The target was a Corynebacterium protein of the Asp23 family (cell envelope-related function), possibly a single domain of it.

Target sequence: MAAFSVTQDAAEAIRDVALSVDGVAGVSGGRMGQAFLRVSGAMIEGIQLIDDTVPHLALHLTYDLSSRRQIPAIVTDVRSAVLALPAFAELALGSNADSDSGAGSDSGSSAGSEPRIDVVFDDAA

Starting binder sequence: SRRLRFRATIDGEVIEVEAPEVLEDVFEVDFVMSDGTPKRAYAWADGESYNLALLGVNRPVTAERLD

Modelled complex:
């Protein structure tokens, strides 16, 4: 089956929620320039598509030096915020739009993989 | 100027690095792991120890001053 695709709305929602977390100064294009995601009609800085079969994304961020927060705490907060987004959960459900009240044939909780998000701070400001 | 030496364990590797002792709260430390991988950390004093914000590491890392 074809790999998943990230909608512009989902990508922007992920970026925006990450930017709202205390300790995040911004997004980052990655040390190698790899953190750009091309979506229909736009390019989103800060998101790297690692594996389009899971899907697996990496969010590249700029650490806020003035926050004095430990990076693992910020990572936890960003991951929690992204995992709570309906748009992020939708990535796993995008292959089938059917909804059934029970565990019907095509519920979004099938045995497939859940989408993954890694958080990487590779710059600071 | 004075320089600090400290030791931290990162991914099972013991790293000893030097950094200038500064009155500023946060300073950058660049170093290279034994396999050639460059690393960047930002350090600040917290009481009698140093906290390290190591880019790409999701675990708290602290360092011990060696002298």
């Amino acid at each position: 089956m074809a790999a998943f695709s990230v909608t512009q709305d989902a990508a922007e929602a992920i970026r925006d929620v990450a930017l709202s977390v205390d300790g995040v100064a911004g997004v980052s294009g990655g040390r190698m320039g790899q953190a750009f995601l091309r979506v229909s009609g736009a390019m989103i800085e800060g998101i790297q598509l690692i594996d389009d079969t899971v899907p697996h994304l990496a969010l590249h961020l700029t650490y806020d030096l003035s926050s004095r927060r430990q990076i693992p705490a910020i990572v936890t907060d960003v991951r929690s915020a992204v995992l709570a987004l309906p748009a992020f959960a939708e990535l796993a459900l995008g292959s089938n739009a059917d909804s059934d009240s029970g565990a019907g044939s095509d519920s979004g909780s099938s045995a497939g993989s859940e989408p993954r998000i890694d958080v990487v701070f590779d710059d600071a400001a | 100027s004075r320089r600090l030496r400290f030791r931290a364990t990162i991914d099972g590797e013991v790293i000893e690095v030097e950094a200038p002792e500064v009155l500023e709260d946060v300073f950058e430390v660049d170093f290279v792991m034994s396999d050639g991988t460059p690393k960047r950390a930002y350090a600040w004093a917290d009481g009698e120890s140093y906290n390290l914000a190591l880019l790409g590491v999701n675990r708290p890392v602290t360092a011990e001053r060696l002298d």

All structures and binding effects below were computed, and confirming them would take experiments.

## Design 1: R40Q/N58K

R40Q/N58K ranked worse than the starting binder, the first parent. It removed a positive charge from binder strand 4 and added one in a loop. Neither sequence could be placed reliably on the target, so contacts offered no explanation.

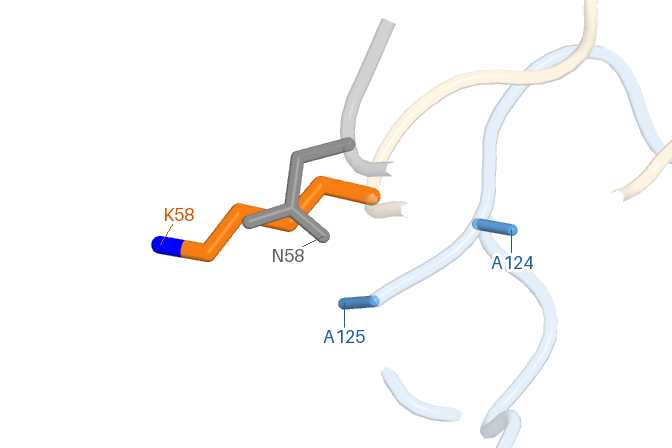
N58K near target Ala124 and Ala125, with the old binder overlaid on the new pose; in close-ups, old side chains are gray, new ones orange and target residues blue. Throughout, dashed lines are the polar contacts of just the one model drawn; the description keeps to bonds found in a majority of the models.

## Design 2: A53V/P60D

With A53V/P60D, predicted binding was essentially unchanged, and the parent was kept. The binder gained a branched side chain on strand 5 and an acid in place of a loop proline, but its position on the target stayed uncertain.

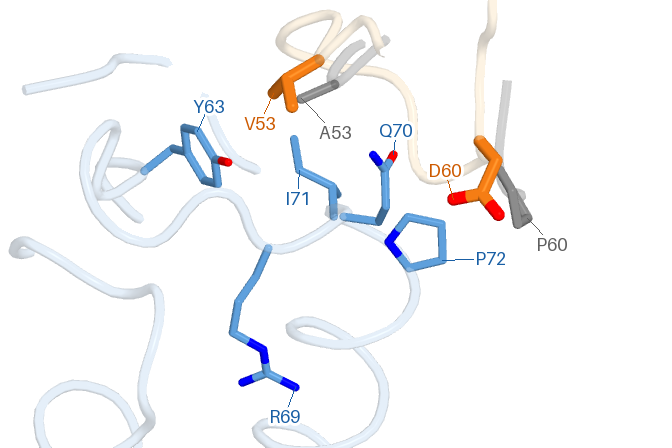
A53V/P60D with target Tyr63, Arg69, Gln70, Ile71 and Pro72.

## Design 3: D25E/R40P/A53E

D25E/R40P/A53E was computed to be unfavorable. It lengthened an acidic loop residue and put proline in binder strand 4 and a charge in strand 5. Proline may have disturbed strand pairing, but there was no dependable complex to interpret.

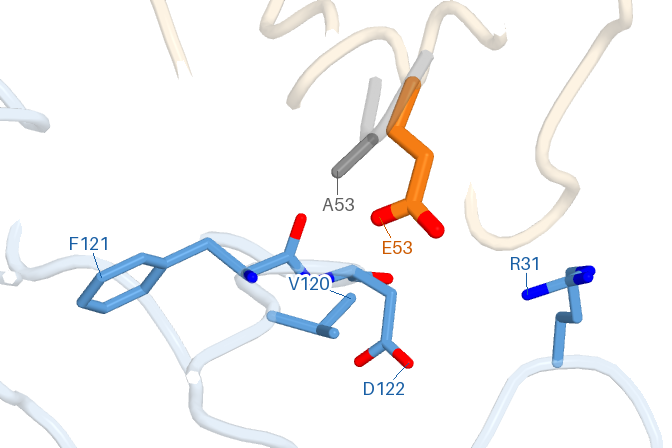
A53E near target Arg31, Phe121 and Asp122, with the old binder overlaid on the new pose.

## Design 4: D25Q/A53M

Predicted affinity decreased with D25Q/A53M. The binder lost a loop charge and gained a long, flexible hydrophobic side chain on strand 5. No clear binding mode emerged, leaving the cause unknown.

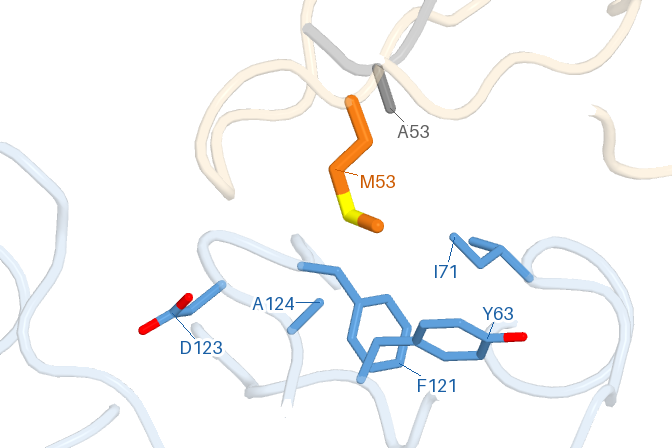
A53M near target Tyr63, Ile71 and Phe121, with the old binder overlaid on the new pose.

## Design 5: N51R/P60A

N51R/P60A ranked far better and became the parent. The binder now took a well-defined position, with Arg51 on strand 5 resting against target Gln70, and Ala60 in a loop grazing target Gln70 and Pro72. The long arginine may have supplied packing surface, or removing proline may have let the loop settle. The two effects could not be separated.

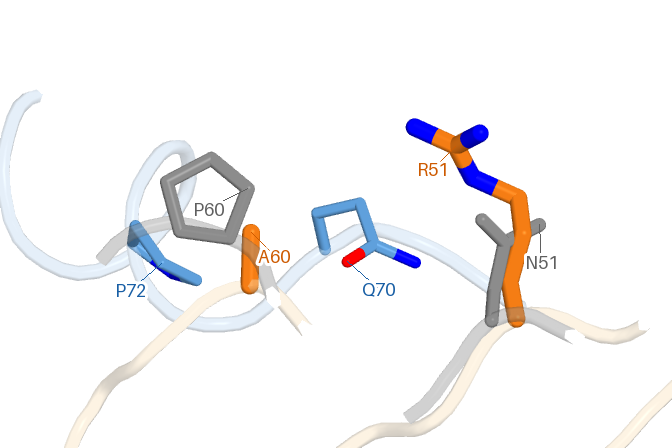
N51R/P60A with target Gln70 and Pro72.

## Design 6: V14T/R59D

Predicted binding was greatly reduced by V14T/R59D. Before and after, binder position 14 on strand 2 had no lasting contact with the target, and loop position 59 only brushed target Pro72, so the contacts did not explain the drop. The charge reversal, or an effect of the more polar threonine on the fold, may have contributed.

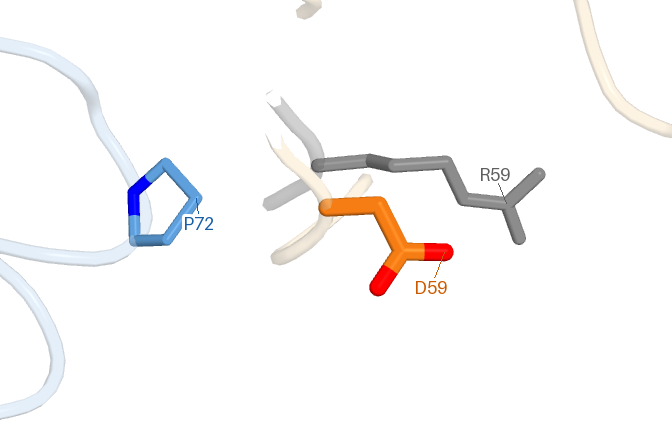
R59D beside target Pro72.

## Design 7: E24W/L55M

E24W/L55M was expected to hurt binding badly. In the parent's loops, Glu24 hydrogen-bonded through its backbone to target Arg68, and Leu55 lay against target Phe121 and Asp123. The variant had no reliable placement. Tryptophan may have been too bulky, or flexible methionine may have fitted less snugly than branched leucine.

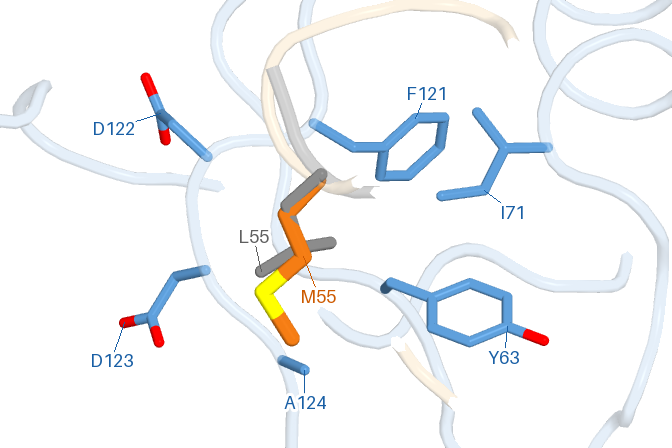
L55M overlaid on the parent's pose, near target Phe121, Asp123 and Ala124.

## Design 8: L54Y/L55F

L54Y/L55F ranked far worse. Binder Leu54 on strand 5 had lightly touched target Ile71, while its neighbor Leu55 had met target Phe121 and Asp123. With aromatic rings at both positions, the binding mode became uncertain, possibly because this stretch had too little room for them.

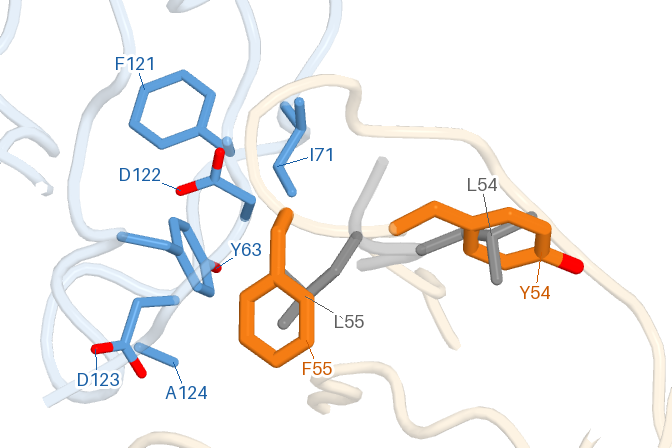
L54Y/L55F overlaid on the parent's pose, near target Ile71, Phe121 and Asp123.

## Design 9: W44D/R59W

Predicted affinity decreased sharply with W44D/R59W. Binder Trp44 on strand 4 had lain against target Arg68 and Arg69, and binder Arg59 had skimmed target Pro72. The variant no longer docked convincingly. Although aspartate complements arginine in charge, it lacks the broad face of an indole, which may have mattered more. The substitution at 59 could also have been responsible.

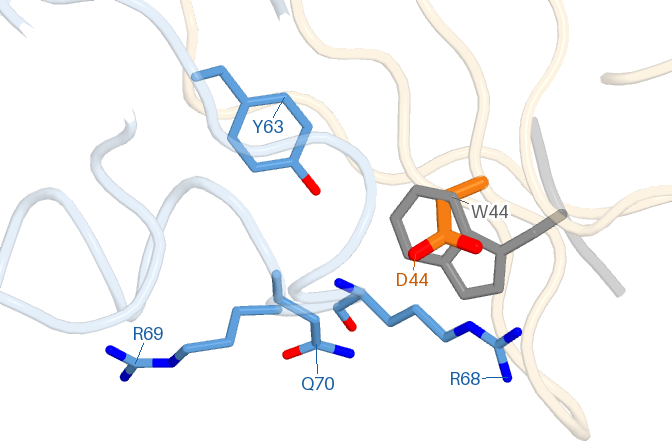
W44D with target Tyr63, Arg68, Arg69 and Gln70.

## Design 10: L23F/R59K

L23F/R59K left predicted binding about the same and was not carried forward. In the binder's loops, Phe23 contacted target Leu65 and Ser66 as leucine had, and Lys59 kept the glancing contact with target Pro72. Preserving a hydrophobic group at one site and a positive charge at the other apparently sufficed.

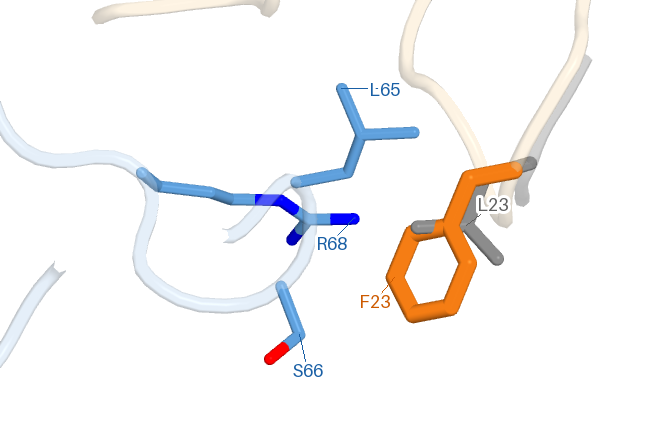
L23F with target Leu65, Ser66 and Arg68.

## Design 11: D25E/A53V

D25E/A53V was computed to be strongly unfavorable. Binder Asp25 had only just reached target Arg68, whereas binder Ala53 had nestled against target Tyr63 and Ile71. The variant lost its defined placement, plausibly because valine crowded that site. A53V had also appeared in the neutral design 2, but that parent had no settled fit to lose.

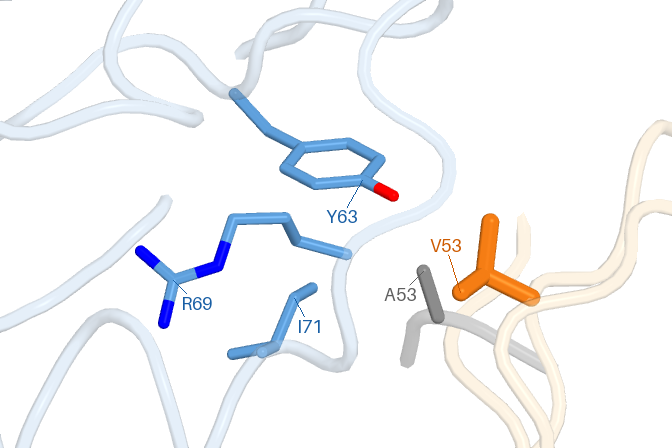
A53V with target Tyr63, Arg69 and Ile71.

## Design 12: W44L/L55A

W44L/L55A reduced predicted binding by a large margin. It shrank both binder Trp44, which had covered target Arg68 and Arg69, and binder Leu55, which had met target Phe121 and Asp123. No trustworthy complex remained, probably because too much packing surface had been removed.

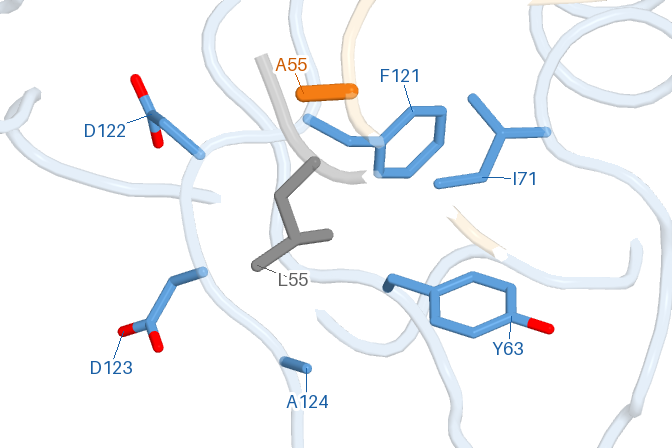
L55A overlaid on the parent's pose, near target Phe121, Asp123 and Ala124.

## Design 13: E24Q/Y42F/R59F

E24Q/Y42F/R59F ranked far below the parent. Binder Tyr42 on strand 4 had sat against target Leu65 and Ala124, the binder's Glu24 backbone had bonded to target Arg68, and its Arg59 had grazed target Pro72. The variant could not be positioned with confidence. Losing the tyrosine hydroxyl or either charge might have been the cause.

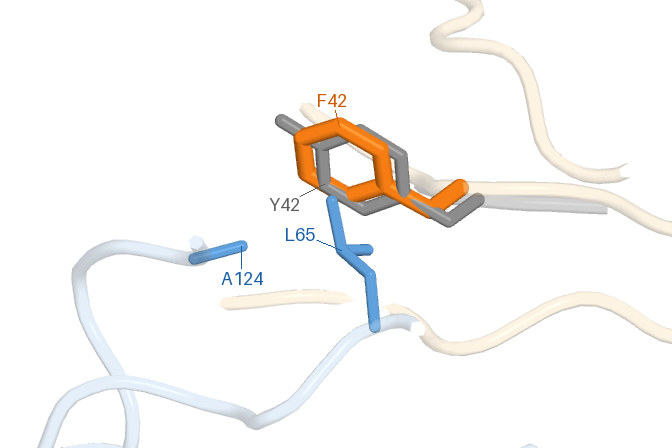
Y42F with target Leu65 and Ala124.

## Design 14: W44Y/L54Y/N58F

W44Y/L54Y/N58F was expected to hurt considerably. The parent's Trp44 had contacted target Arg68 and Arg69, its Leu54 had brushed target Ile71, and its loop residue Asn58 had leaned on target Val75. The variant's docking was unresolved. New rings at 54 and 58 may have caused crowding, while the smaller ring at 44 offered less surface.

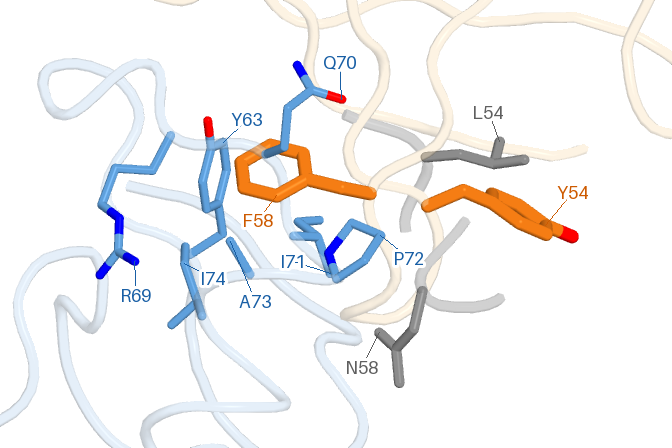
L54Y/N58F overlaid on the parent's pose, near target Tyr63, Ile71, Pro72 and Ile74.

## Design 15: E24P/V26I/R51N

Predicted binding improved with E24P/V26I/R51N, which became the parent. Binder Pro24 kept the backbone hydrogen bond to target Arg68 and may have stiffened its loop. Nearby, binder Ile26 pressed against target Leu65 and Arg68, which the shorter valine had scarcely reached. The restored Asn51 stayed against target Gln70 and added a hydrogen bond to it, while binder Leu23 lost its packing with target Ser66.

No single substitution could be credited, but Arg51 was evidently dispensable here. Of the pair from design 5, only P60A remained.

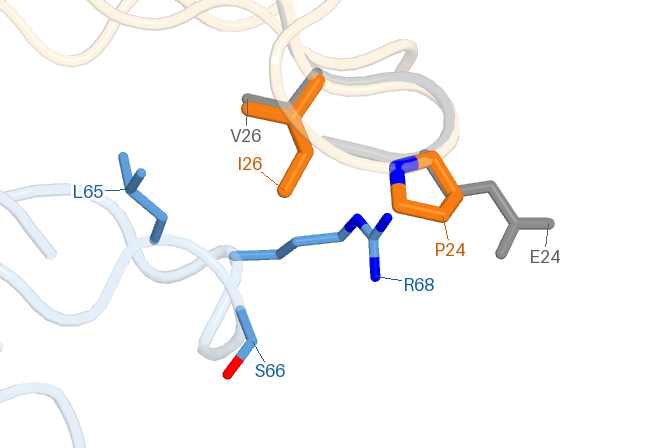
E24P/V26I with target Leu65, Ser66 and Arg68.

## Design 16: W44Y/N51I

W44Y/N51I ranked worse. Binder Tyr44 still met target Arg68 but no longer Arg69, and binder Ile51 gave up the hydrogen bond to target Gln70, keeping only a faint contact. Elsewhere, binder Asn58 gained packing against target Ile71 and hydrogen bonds to the target backbone at Val119 and Phe121. Those gains apparently did not offset the smaller ring and missing amide.

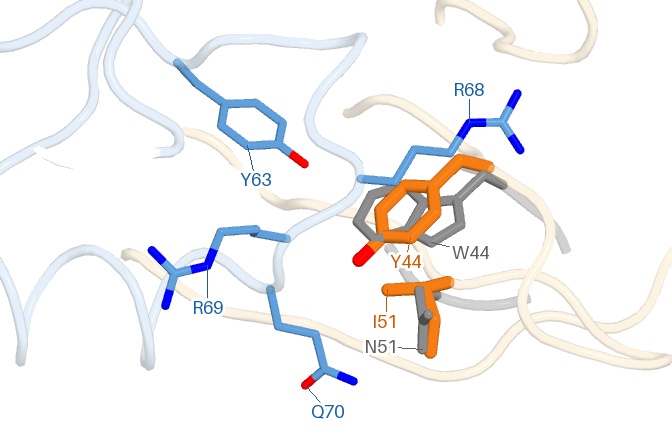
W44Y/N51I with target Tyr63, Arg68, Arg69 and Gln70.

## Design 17: I26S/A53I

With I26S/A53I, predicted affinity decreased steeply. Binder Ile26 had rested on target Leu65 and Arg68, and binder Ala53 on target Tyr63 and Ile71, but the variant had no clear binding mode. Serine probably sacrificed hydrophobic contact, and isoleucine may have overfilled the space around the alanine methyl group.

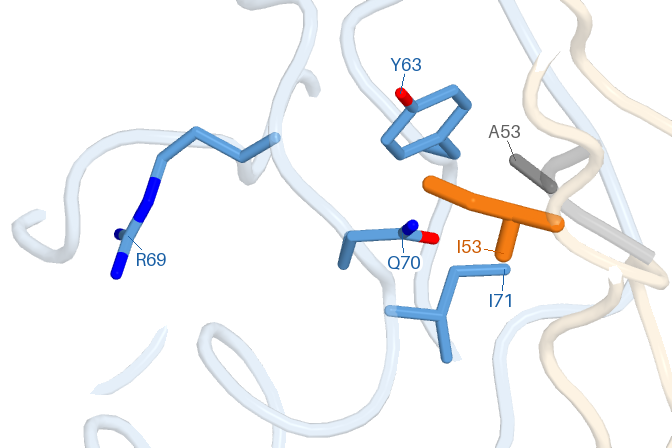
A53I overlaid on the parent's pose, near target Tyr63, Gln70 and Ile71.

## Design 18: Y42L/N58W

Y42L/N58W was computed to be highly unfavorable. It removed the binder ring that had met target Leu65 and Ala124, and put a large indole where a small amide had adjoined target Val75. The complex became uncertain, perhaps through lost packing at the first site or crowding at the second.

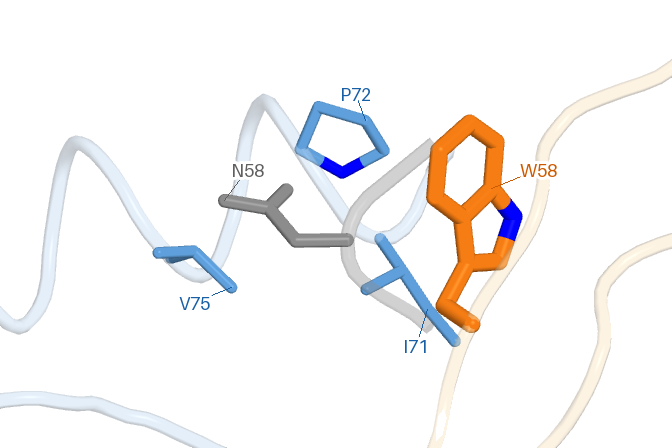
N58W overlaid on the parent's pose, near target Ile71, Pro72 and Val75.

## Design 19: V29L/L54V

V29L/L54V was expected to help and was kept. Neither position changed its own contacts: binder residue 29 on strand 3 had no persistent target partner, and binder residue 54 still just brushed target Ile71. However, binder Leu55 gained contact with target Ala124, and binder Asn58 formed a hydrogen bond to the backbone of target Val119. The benefit may therefore have been indirect, with repacking inside the binder adjusting this loop.

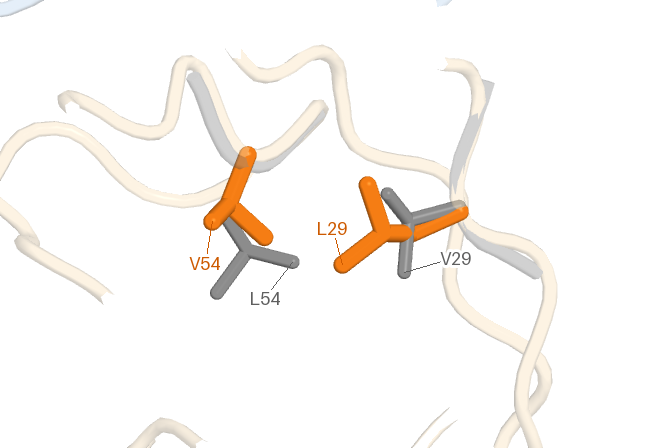
V29L/L54V, with no target residue close enough to be drawn.

## Overall best design

Design 19 was the best overall and ranked far better than the start, with a confidently predicted interface. It carried E24P/V26I/V29L/L54V/P60A.

Final binder sequence: SRRLRFRATIDGEVIEVEAPEVLPDIFELDFVMSDGTPKRAYAWADGESYNLAVLGVNRAVTAERLD

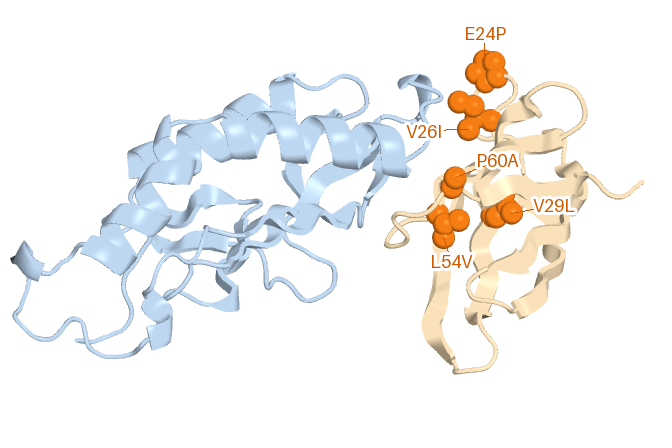
The final complex, with the target pale blue, the binder pale orange and side chains that differ from the start as orange spheres.

## What the target wants from a binder

The predictions favored hydrophobic and aromatic binder side chains along target Leu65 to Gln70: Leu23 (or phenylalanine) on target Leu65, Ile26 on target Arg68, Tyr42 on target Leu65 and Ala124, and Trp44 across target Arg68, Arg69 and Gln70. They also favored a small Ala53 against target Tyr63 and Ile71, and a medium-sized aliphatic Leu55 against target Phe121, Asp123 and Ala124.

Hydrogen bonds completed the modelled interface. The small polar binder residues Asn51 and Asn58 bonded to target Gln70 and the target Val119 backbone, respectively. The binder's own backbone bonded to target Arg68 at Pro24, and to the target Phe121 backbone at Gly56.

The predictions argued against enlarging binder Ala53, placing aromatic rings at 54 or 58, replacing Tyr42, Trp44 or Leu55, and removing the positive charge at 59. Because every design combined substitutions, these preferences for individual positions remained inferences.